The target is a DUF2753 family protein from Thalassomonas, possibly a single domain of it.

Target sequence: MALWQDLLGNGNRCFDNKDYLQAEYYFQQAQACLDELWTHDGKNSRLLTAWITASHNLAALFEYQGNPELALSYLQLPHQRVLAISQDQEYDEDMRLIAQNALRLTLRALLEFAQKYPICQSCLKQLTDLQALIEQDSPRLH

Starting minibinder sequence: MRFAFIKYMLEFILEFLKEKKENNGDDDVDDDIEFVEDALEGGSSVSDEDFDKIMDLLEFVLSS

The predicted pose of the binder on its target:
């Protein structure tokens, strides 16, 4: 069992025991572990997907605790990461495609969050601009 | 939080699997669809094996 998987499991167990500070610690440690592993294995899409999952778990934790501002930050973080990967020529085409597809997931998470909580106008504009850009991905440039 | 995967993530996977089934007329994804639907309904903690399977499905979806 990988270290990051143990850290996520410990975070879940702490959450079940209502130890929210410790749950936050374990989920943040899972993210740090996955981020470090990524620097040495940046073609491993499983590390990316696990990292997104850890960040979204943190977002759910903060939303559950009534802190939607922090929850939003942890939804934005993976969104910004996969956007950066999708645009970075240091990554091969397969990883850039995976990141492009992951933008649909991270955008979905942010748009669903925005349906539940008012978000700042600049944040909403960024989401709607990206949604329009993704819709332009069809071949209509002539 | 016992649920390691967030509802919208599982819904994202489910939409892809249902679209793949509809477009291809392929029943190969029926077990995966049932698995994801059960995960959405349960809302409880996910075993290590179930977590690995969800991660595999997410990778499949993101690689398509």

All structures and binding outcomes reported here were predicted, and none was measured.

## Candidate 1: Phe3→Tyr

The binder swap Phe3→Tyr left the ranking about the same. Neither ring made steady contact with the target from this strand position, so the added hydroxyl had no evident partner. The starting design remained the baseline.

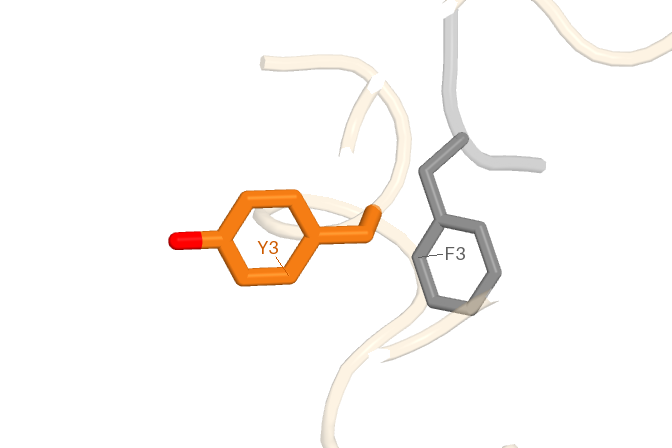
Phe3→Tyr, with no target residue near enough to draw; close-ups show the old side chain in gray, the new one in orange and target residues in blue. In every panel, a dashed line is a polar contact in that particular model; the discussion ignores those that don't recur across predictions.

## Candidate 2: Phe3→His

With Phe3→His, the candidate ranked far lower and was dropped. No reliable binding pose emerged. Histidine is smaller and more polar than phenylalanine or tyrosine, but Phe3 had no steady target contact to lose, so the contacts did not explain the result.

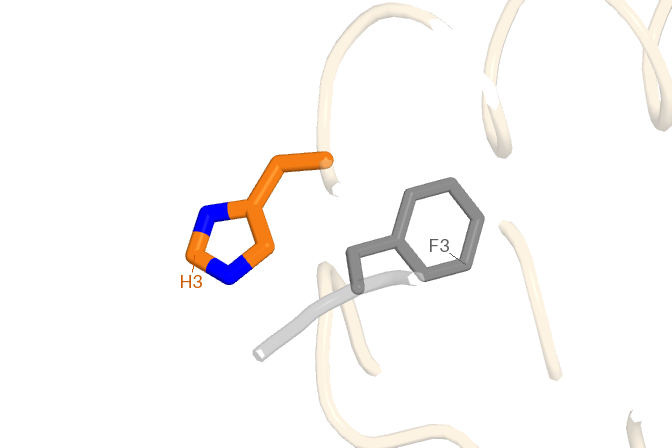
Phe3→His, overlaid on the earlier design's pose, with no target residue near enough to draw.

## Candidate 3: Tyr8→Phe

Predicted affinity was essentially unchanged by Tyr8→Phe, and the baseline stood. In the binder's first helix, Tyr8 had hydrogen-bonded to target His56 and rested against His56 and Ala109. Phenylalanine lost that bond and lay against target Leu105, Arg108, Ala109 and Glu112, suggesting that the hydroxyl was dispensable.

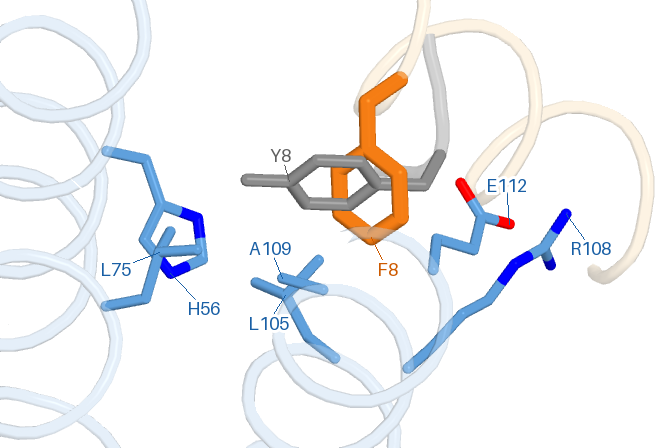
Tyr8→Phe, with target residues including His56, Leu105, Arg108, Ala109 and Glu112.

## Candidate 4: Leu62→Gln

Leu62→Gln produced a far poorer predicted binder, which was discarded. Near the end of the binder's third helix, Leu62 had sat against target Asn101 and Ala102, with a backbone hydrogen bond to Asn101. The glutamine variant could not be placed with confidence, possibly because a polar amide suited this largely nonpolar patch poorly.

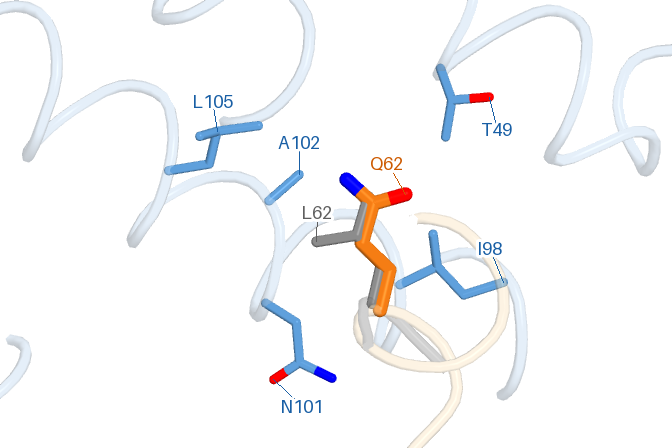
Leu62→Gln, overlaid on the earlier design's pose, with target Thr49, Ile98, Asn101, Ala102 and Leu105.

## Candidate 5: Phe12→Met

Phe12→Met was far inferior by the score and was not kept. The ring of Phe12, in the binder's first helix, had lain against target Arg104 and Leu105. Methionine gave no dependable pose, suggesting that a flexible hydrophobic chain could not replace a broad, rigid ring here.

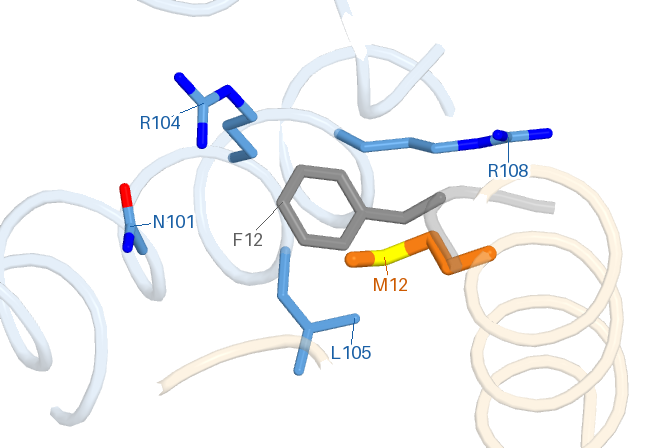
Phe12→Met, with target Asn101, Arg104, Leu105 and Arg108.

## Candidate 6: Phe3→Tyr and Leu62→Phe

Combining Phe3→Tyr with Leu62→Phe increased predicted affinity. Binder Tyr3 again had no steady target contact. Phe62 kept the backbone bond to target Asn101 and the contact with Ala102, and also reached Thr49 and Leu105. Since Phe3→Tyr alone had been neutral, the gain probably came from the larger ring filling the space between these target helices. Both swaps entered the baseline.

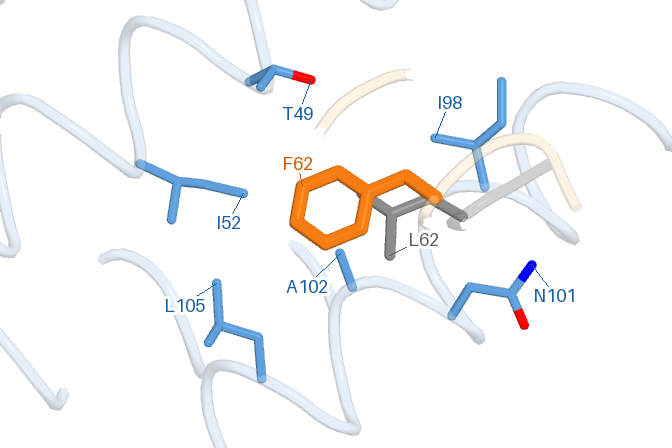
Leu62→Phe, with target residues including Thr49, Asn101, Ala102 and Leu105.

## Candidate 7: Phe62→Trp

After Phe62→Trp, the design ranked far lower, so Phe62 stayed. Tryptophan retained the old contacts, added target Ile98 and Asn101, and hydrogen-bonded to Thr49. These additions did not account for the decline. Binder Leu58 did lose touch with target Leu105, so the bulkier ring may have disturbed the neighboring fit.

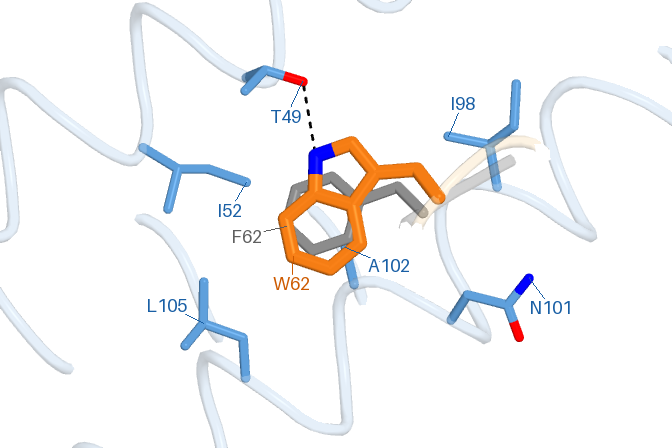
Phe62→Trp, with target residues including Thr49, Ile98, Asn101, Ala102 and Leu105.

## Candidate 8: Ile6→Gln

Ile6→Gln gave a far better predicted binder and became the baseline. In the loop before the binder's first helix, isoleucine had only grazed target Asn57. Glutamine hydrogen-bonded to Asn57 and lay against His56, so its amide appeared to suit this polar spot. Around target Thr53, binder Phe5 and Met9 gained contact while Phe51 and Met55 lost it.

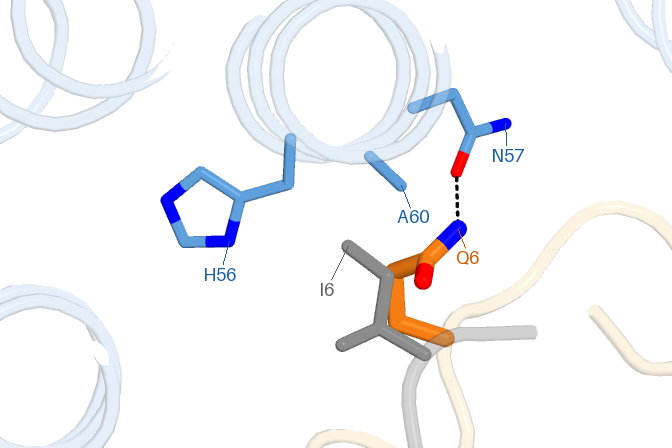
Ile6→Gln, with target His56, Asn57 and Ala60.

## Candidate 9: Glu59→Asn

The ranking held about level with Glu59→Asn, and the swap was not adopted. From the binder's third helix, Glu59 had formed a salt bridge with target Arg46 and hydrogen bonds to its backbone and to Ser45. Asparagine gave up both bonds to Arg46 but hydrogen-bonded to Ser45 and Thr49, which may have compensated.

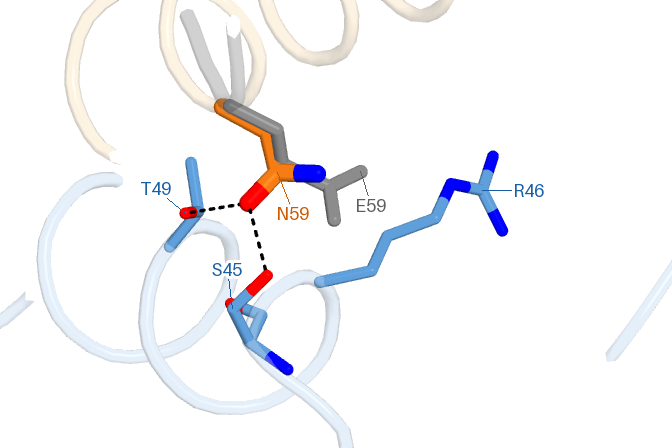
Glu59→Asn, with target Ser45, Arg46 and Thr49.

## Candidate 10: Gln6→Val and Phe51→Ser

Predicted affinity decreased sharply with Gln6→Val and Phe51→Ser together, and neither was kept. No convincing pose was found. Valine could not reproduce the side-chain bond from binder Gln6 to target Asn57, and serine removed the third-helix ring that had covered target Trp4, Gln5 and Leu8. Either loss, or both, could have been responsible.

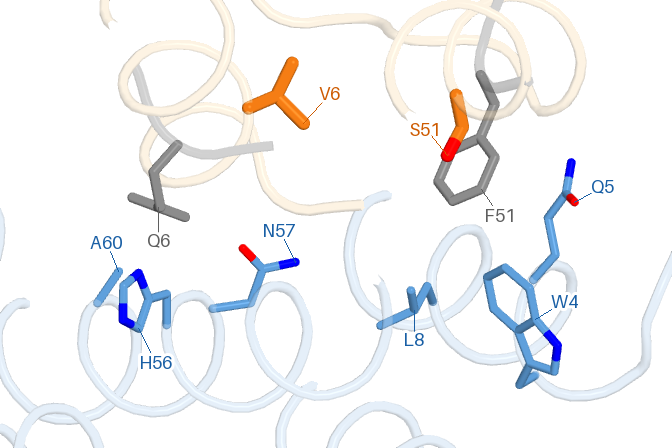
Gln6→Val and Phe51→Ser, overlaid on the earlier design's pose, with target Trp4, Gln5, Leu8, His56, Asn57 and Ala60.

## Candidate 11: Ala4→Val

Ala4→Val scored on a par with the baseline, which was retained. Both residues, on the binder's strand, touched target Asn12 and bonded to Asn57 through the backbone. The extra nonpolar bulk found no new partner.

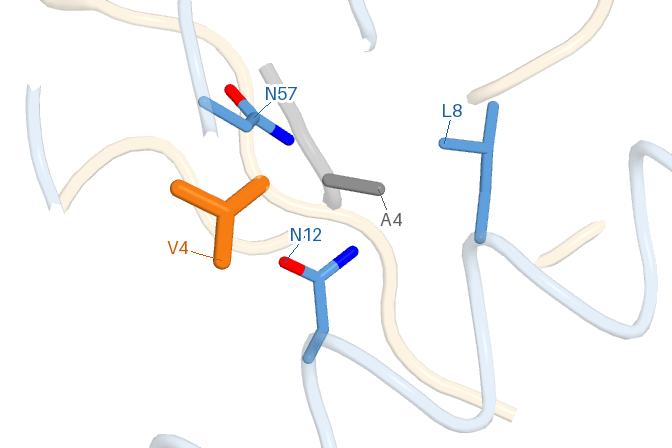
Ala4→Val, with target Leu8, Asn12 and Asn57.

## Candidate 12: Phe51→Trp and Glu59→Tyr

The pair Phe51→Trp and Glu59→Tyr ranked far lower and was set aside. Binder Trp51 lay against target Asn12 and Thr53, leaving the Trp4, Gln5 and Leu8 patch. Binder Tyr59 kept the hydrogen bond to target Ser45 but lost the salt bridge and backbone bond to Arg46. The backbone bond from binder Ala4 to target Asn57 also disappeared. The two larger rings may have shifted the binder, but their effects could not be separated.

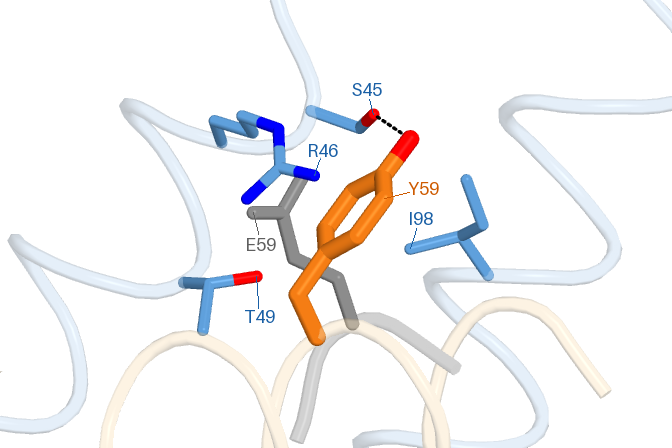
Glu59→Tyr, with target Ser45, Arg46, Thr49 and Ile98.

## Candidate 13: Val61→Ile

Val61→Ile made no real difference to predicted affinity and was not carried forward. Both side chains merely brushed target Asn101 from the binder's third helix, consistent with a position at the edge of the interface.

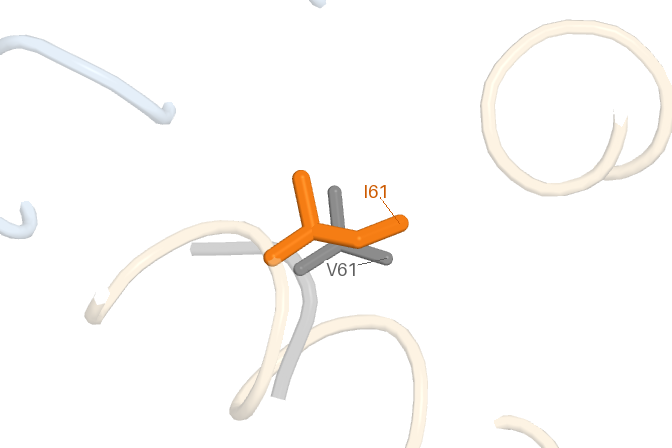
Val61→Ile, with no target residue near enough to draw.

## Candidate 14: Glu11→Tyr and Phe62→Tyr

A candidate carrying Glu11→Tyr and Phe62→Tyr was far inferior by the score, leaving the baseline in place. In the binder's first helix, Glu11 had formed a salt bridge with target Arg108, despite lying near the like-charged Glu112. Tyr11 made only glancing contact with Arg108. Binder Tyr62 kept the contacts of Phe62, with no new bond for its hydroxyl. The lost salt bridge or an unpaired hydroxyl could have been costly, but neither was tested alone.

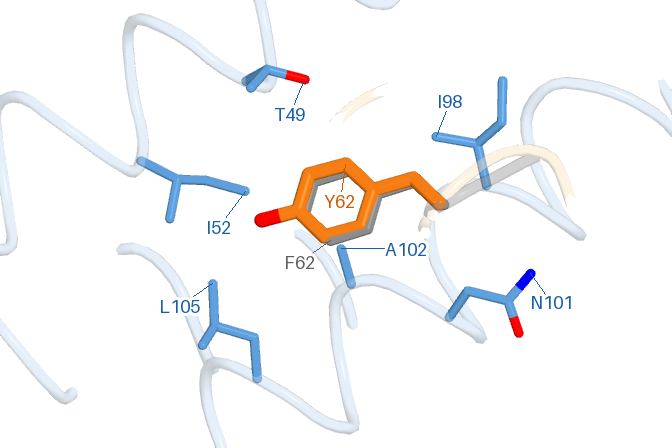
Phe62→Tyr, with target residues including Thr49, Asn101, Ala102 and Leu105.

## Candidate 15: Phe62→Asp

With Phe62→Asp, predicted affinity decreased steeply and the swap was rejected. The binder no longer adopted a reliable pose. A short, charged side chain was unlikely to replace the ring's contacts with target Thr49, Ala102 and Leu105, in keeping with the earlier glutamine result.

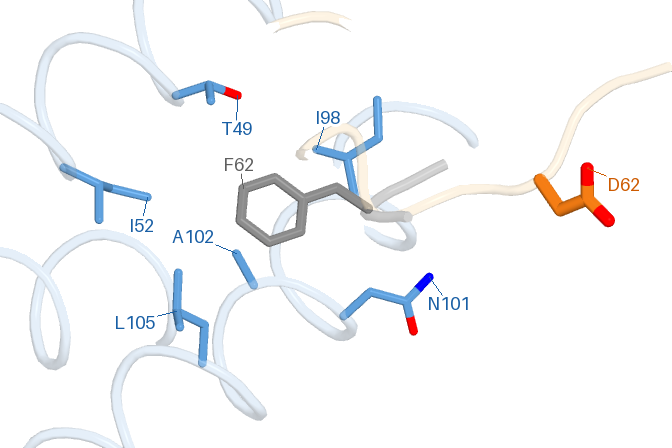
Phe62→Asp, overlaid on the earlier design's pose, with target residues including Thr49, Ala102 and Leu105.

## Candidate 16: Ala4→Arg

Ala4→Arg ranked higher and joined the baseline. Arginine kept alanine's contact with target Asn12 and its backbone bond to Asn57. It added a salt bridge with target Asp16, a hydrogen bond to Asn12, and contact with Phe15 and Asn57. Its length and positive charge probably let it engage partners that alanine and valine could not.

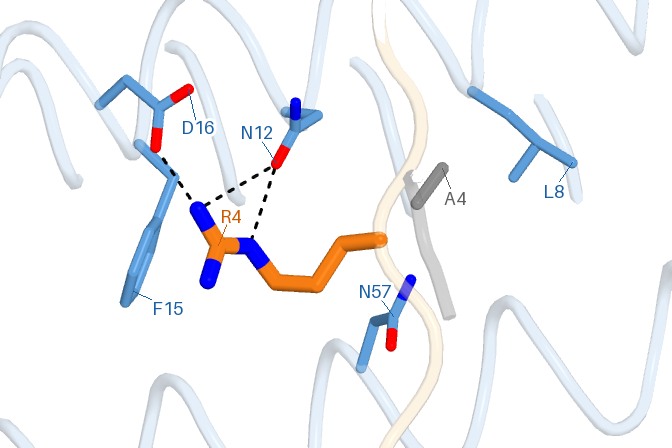
Ala4→Arg, with target Leu8, Asn12, Phe15, Asp16 and Asn57.

## Candidate 17: Tyr8→Glu

Tyr8→Glu was neither a better nor a poorer predicted binder, and tyrosine was retained. Glutamate lost the ring's contacts with target His56, Leu105 and Ala109 and sat beside the like-charged Glu112, though it gained a backbone hydrogen bond with Arg108. The contacts did not readily explain this tolerance, but the result agreed with Tyr8→Phe in suggesting a permissive position.

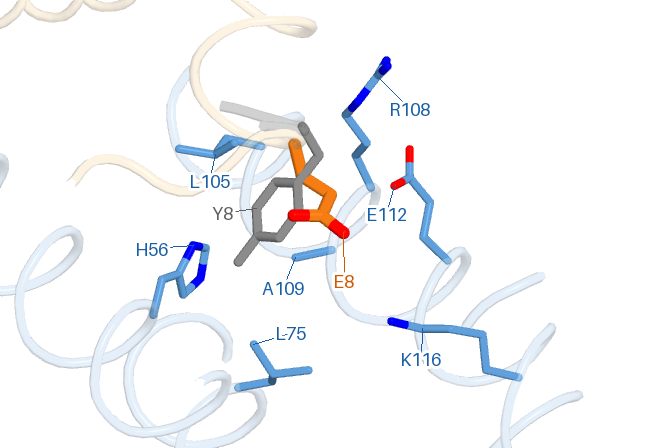
Tyr8→Glu, with target residues including His56, Leu105, Arg108, Ala109 and Glu112.

## Candidate 18: Ser63→Asn

Predicted affinity decreased with Ser63→Asn, so serine stayed. Near the binder's C-terminus, Ser63 had only skimmed target Leu97, Ile98 and Asn101. Asparagine hydrogen-bonded to target Ser45 and pressed against Ile98. However, binder Phe62 traded target Ile98 for Ile52, and binder Asp52 lost its salt bridge with target Arg46. These shifts may have outweighed the new bond.

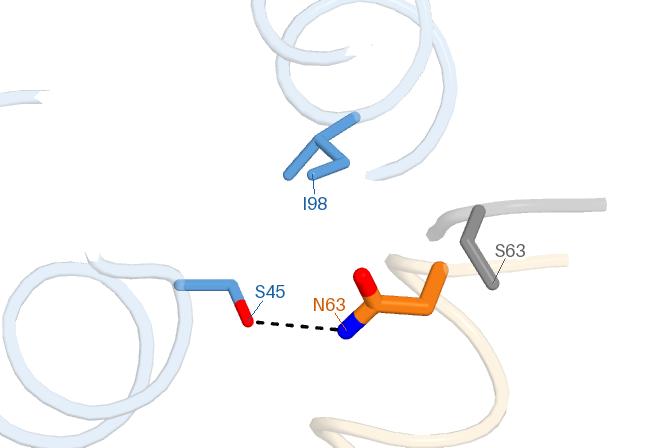
Ser63→Asn, with target Ser45 and Ile98.

## Candidate 19: Lys7→Arg and Glu59→Asn

Together, Lys7→Arg and Glu59→Asn gave a poorer predicted binder, and neither was adopted. Position 7, in the binder's first helix, had no steady target contact before or after. Binder Asn59 again traded its bonds to target Arg46 for a hydrogen bond to Thr49, while the binder's first residues lost contacts with target Gln5, Gly9 and Asn12. Glu59→Asn had been neutral on an earlier baseline, so the decline could not be assigned to either swap.

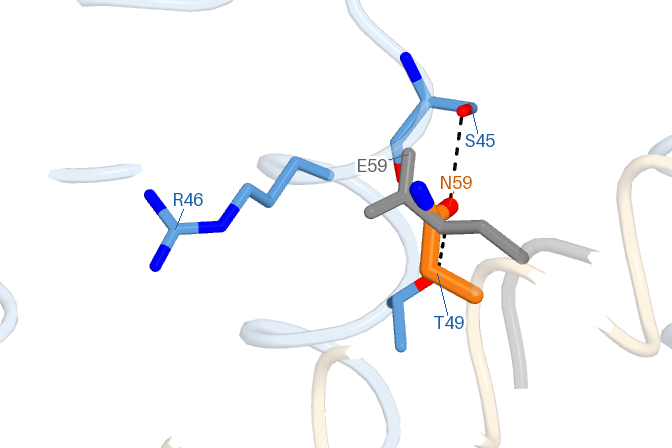
Glu59→Asn, with target Ser45, Arg46 and Thr49.

## Final design and target preferences

Candidate 16 was the best design, carrying Phe3→Tyr, Ala4→Arg, Ile6→Gln and Leu62→Phe. It ranked far higher than the starting design, and its interface was predicted with confidence.

Final sequence: MRYRFQKYMLEFILEFLKEKKENNGDDDVDDDIEFVEDALEGGSSVSDEDFDKIMDLLEFVFSS

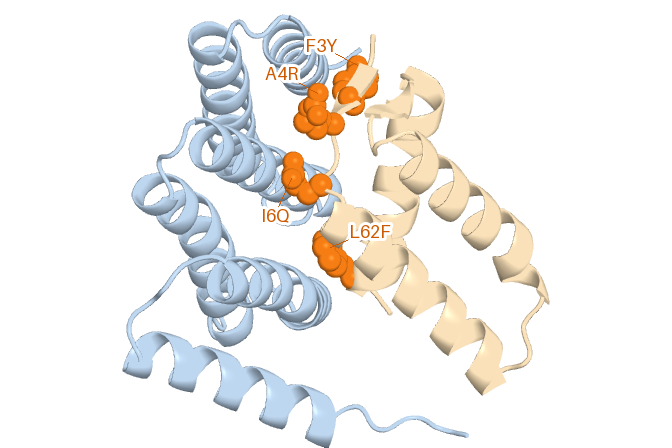
The final complex, with the target in pale blue, the binder in pale orange and the side chains that differ from the start as orange spheres.

The predictions favored polar side chains long enough to reach specific partners near the binder's N-terminus. Glutamine at position 6, facing target His56 and Asn57, gave the clearest gain, and arginine at position 4 added to it by engaging target Asn12 and Asp16.

Aromatic rings anchored the nonpolar patches. Phenylalanine was preferred at binder position 62, among target Thr49, Ile98, Ala102 and Leu105, and at position 12, against target Arg104 and Leu105. Binder Phe51, over target Trp4 and Leu8, also appeared worth keeping, although it was changed only in paired swaps. Acidic binder residues complemented target Arg46 and Arg108, but Glu59 could be replaced by asparagine on one baseline and Glu11 was never changed alone. Binder positions 8 and 61 tolerated the swaps tried.

The predictions disfavored glutamine, aspartate or tryptophan at binder position 62, methionine at 12, histidine at 3 and asparagine at 63. Added contacts tended to help when they left the neighboring interactions largely intact.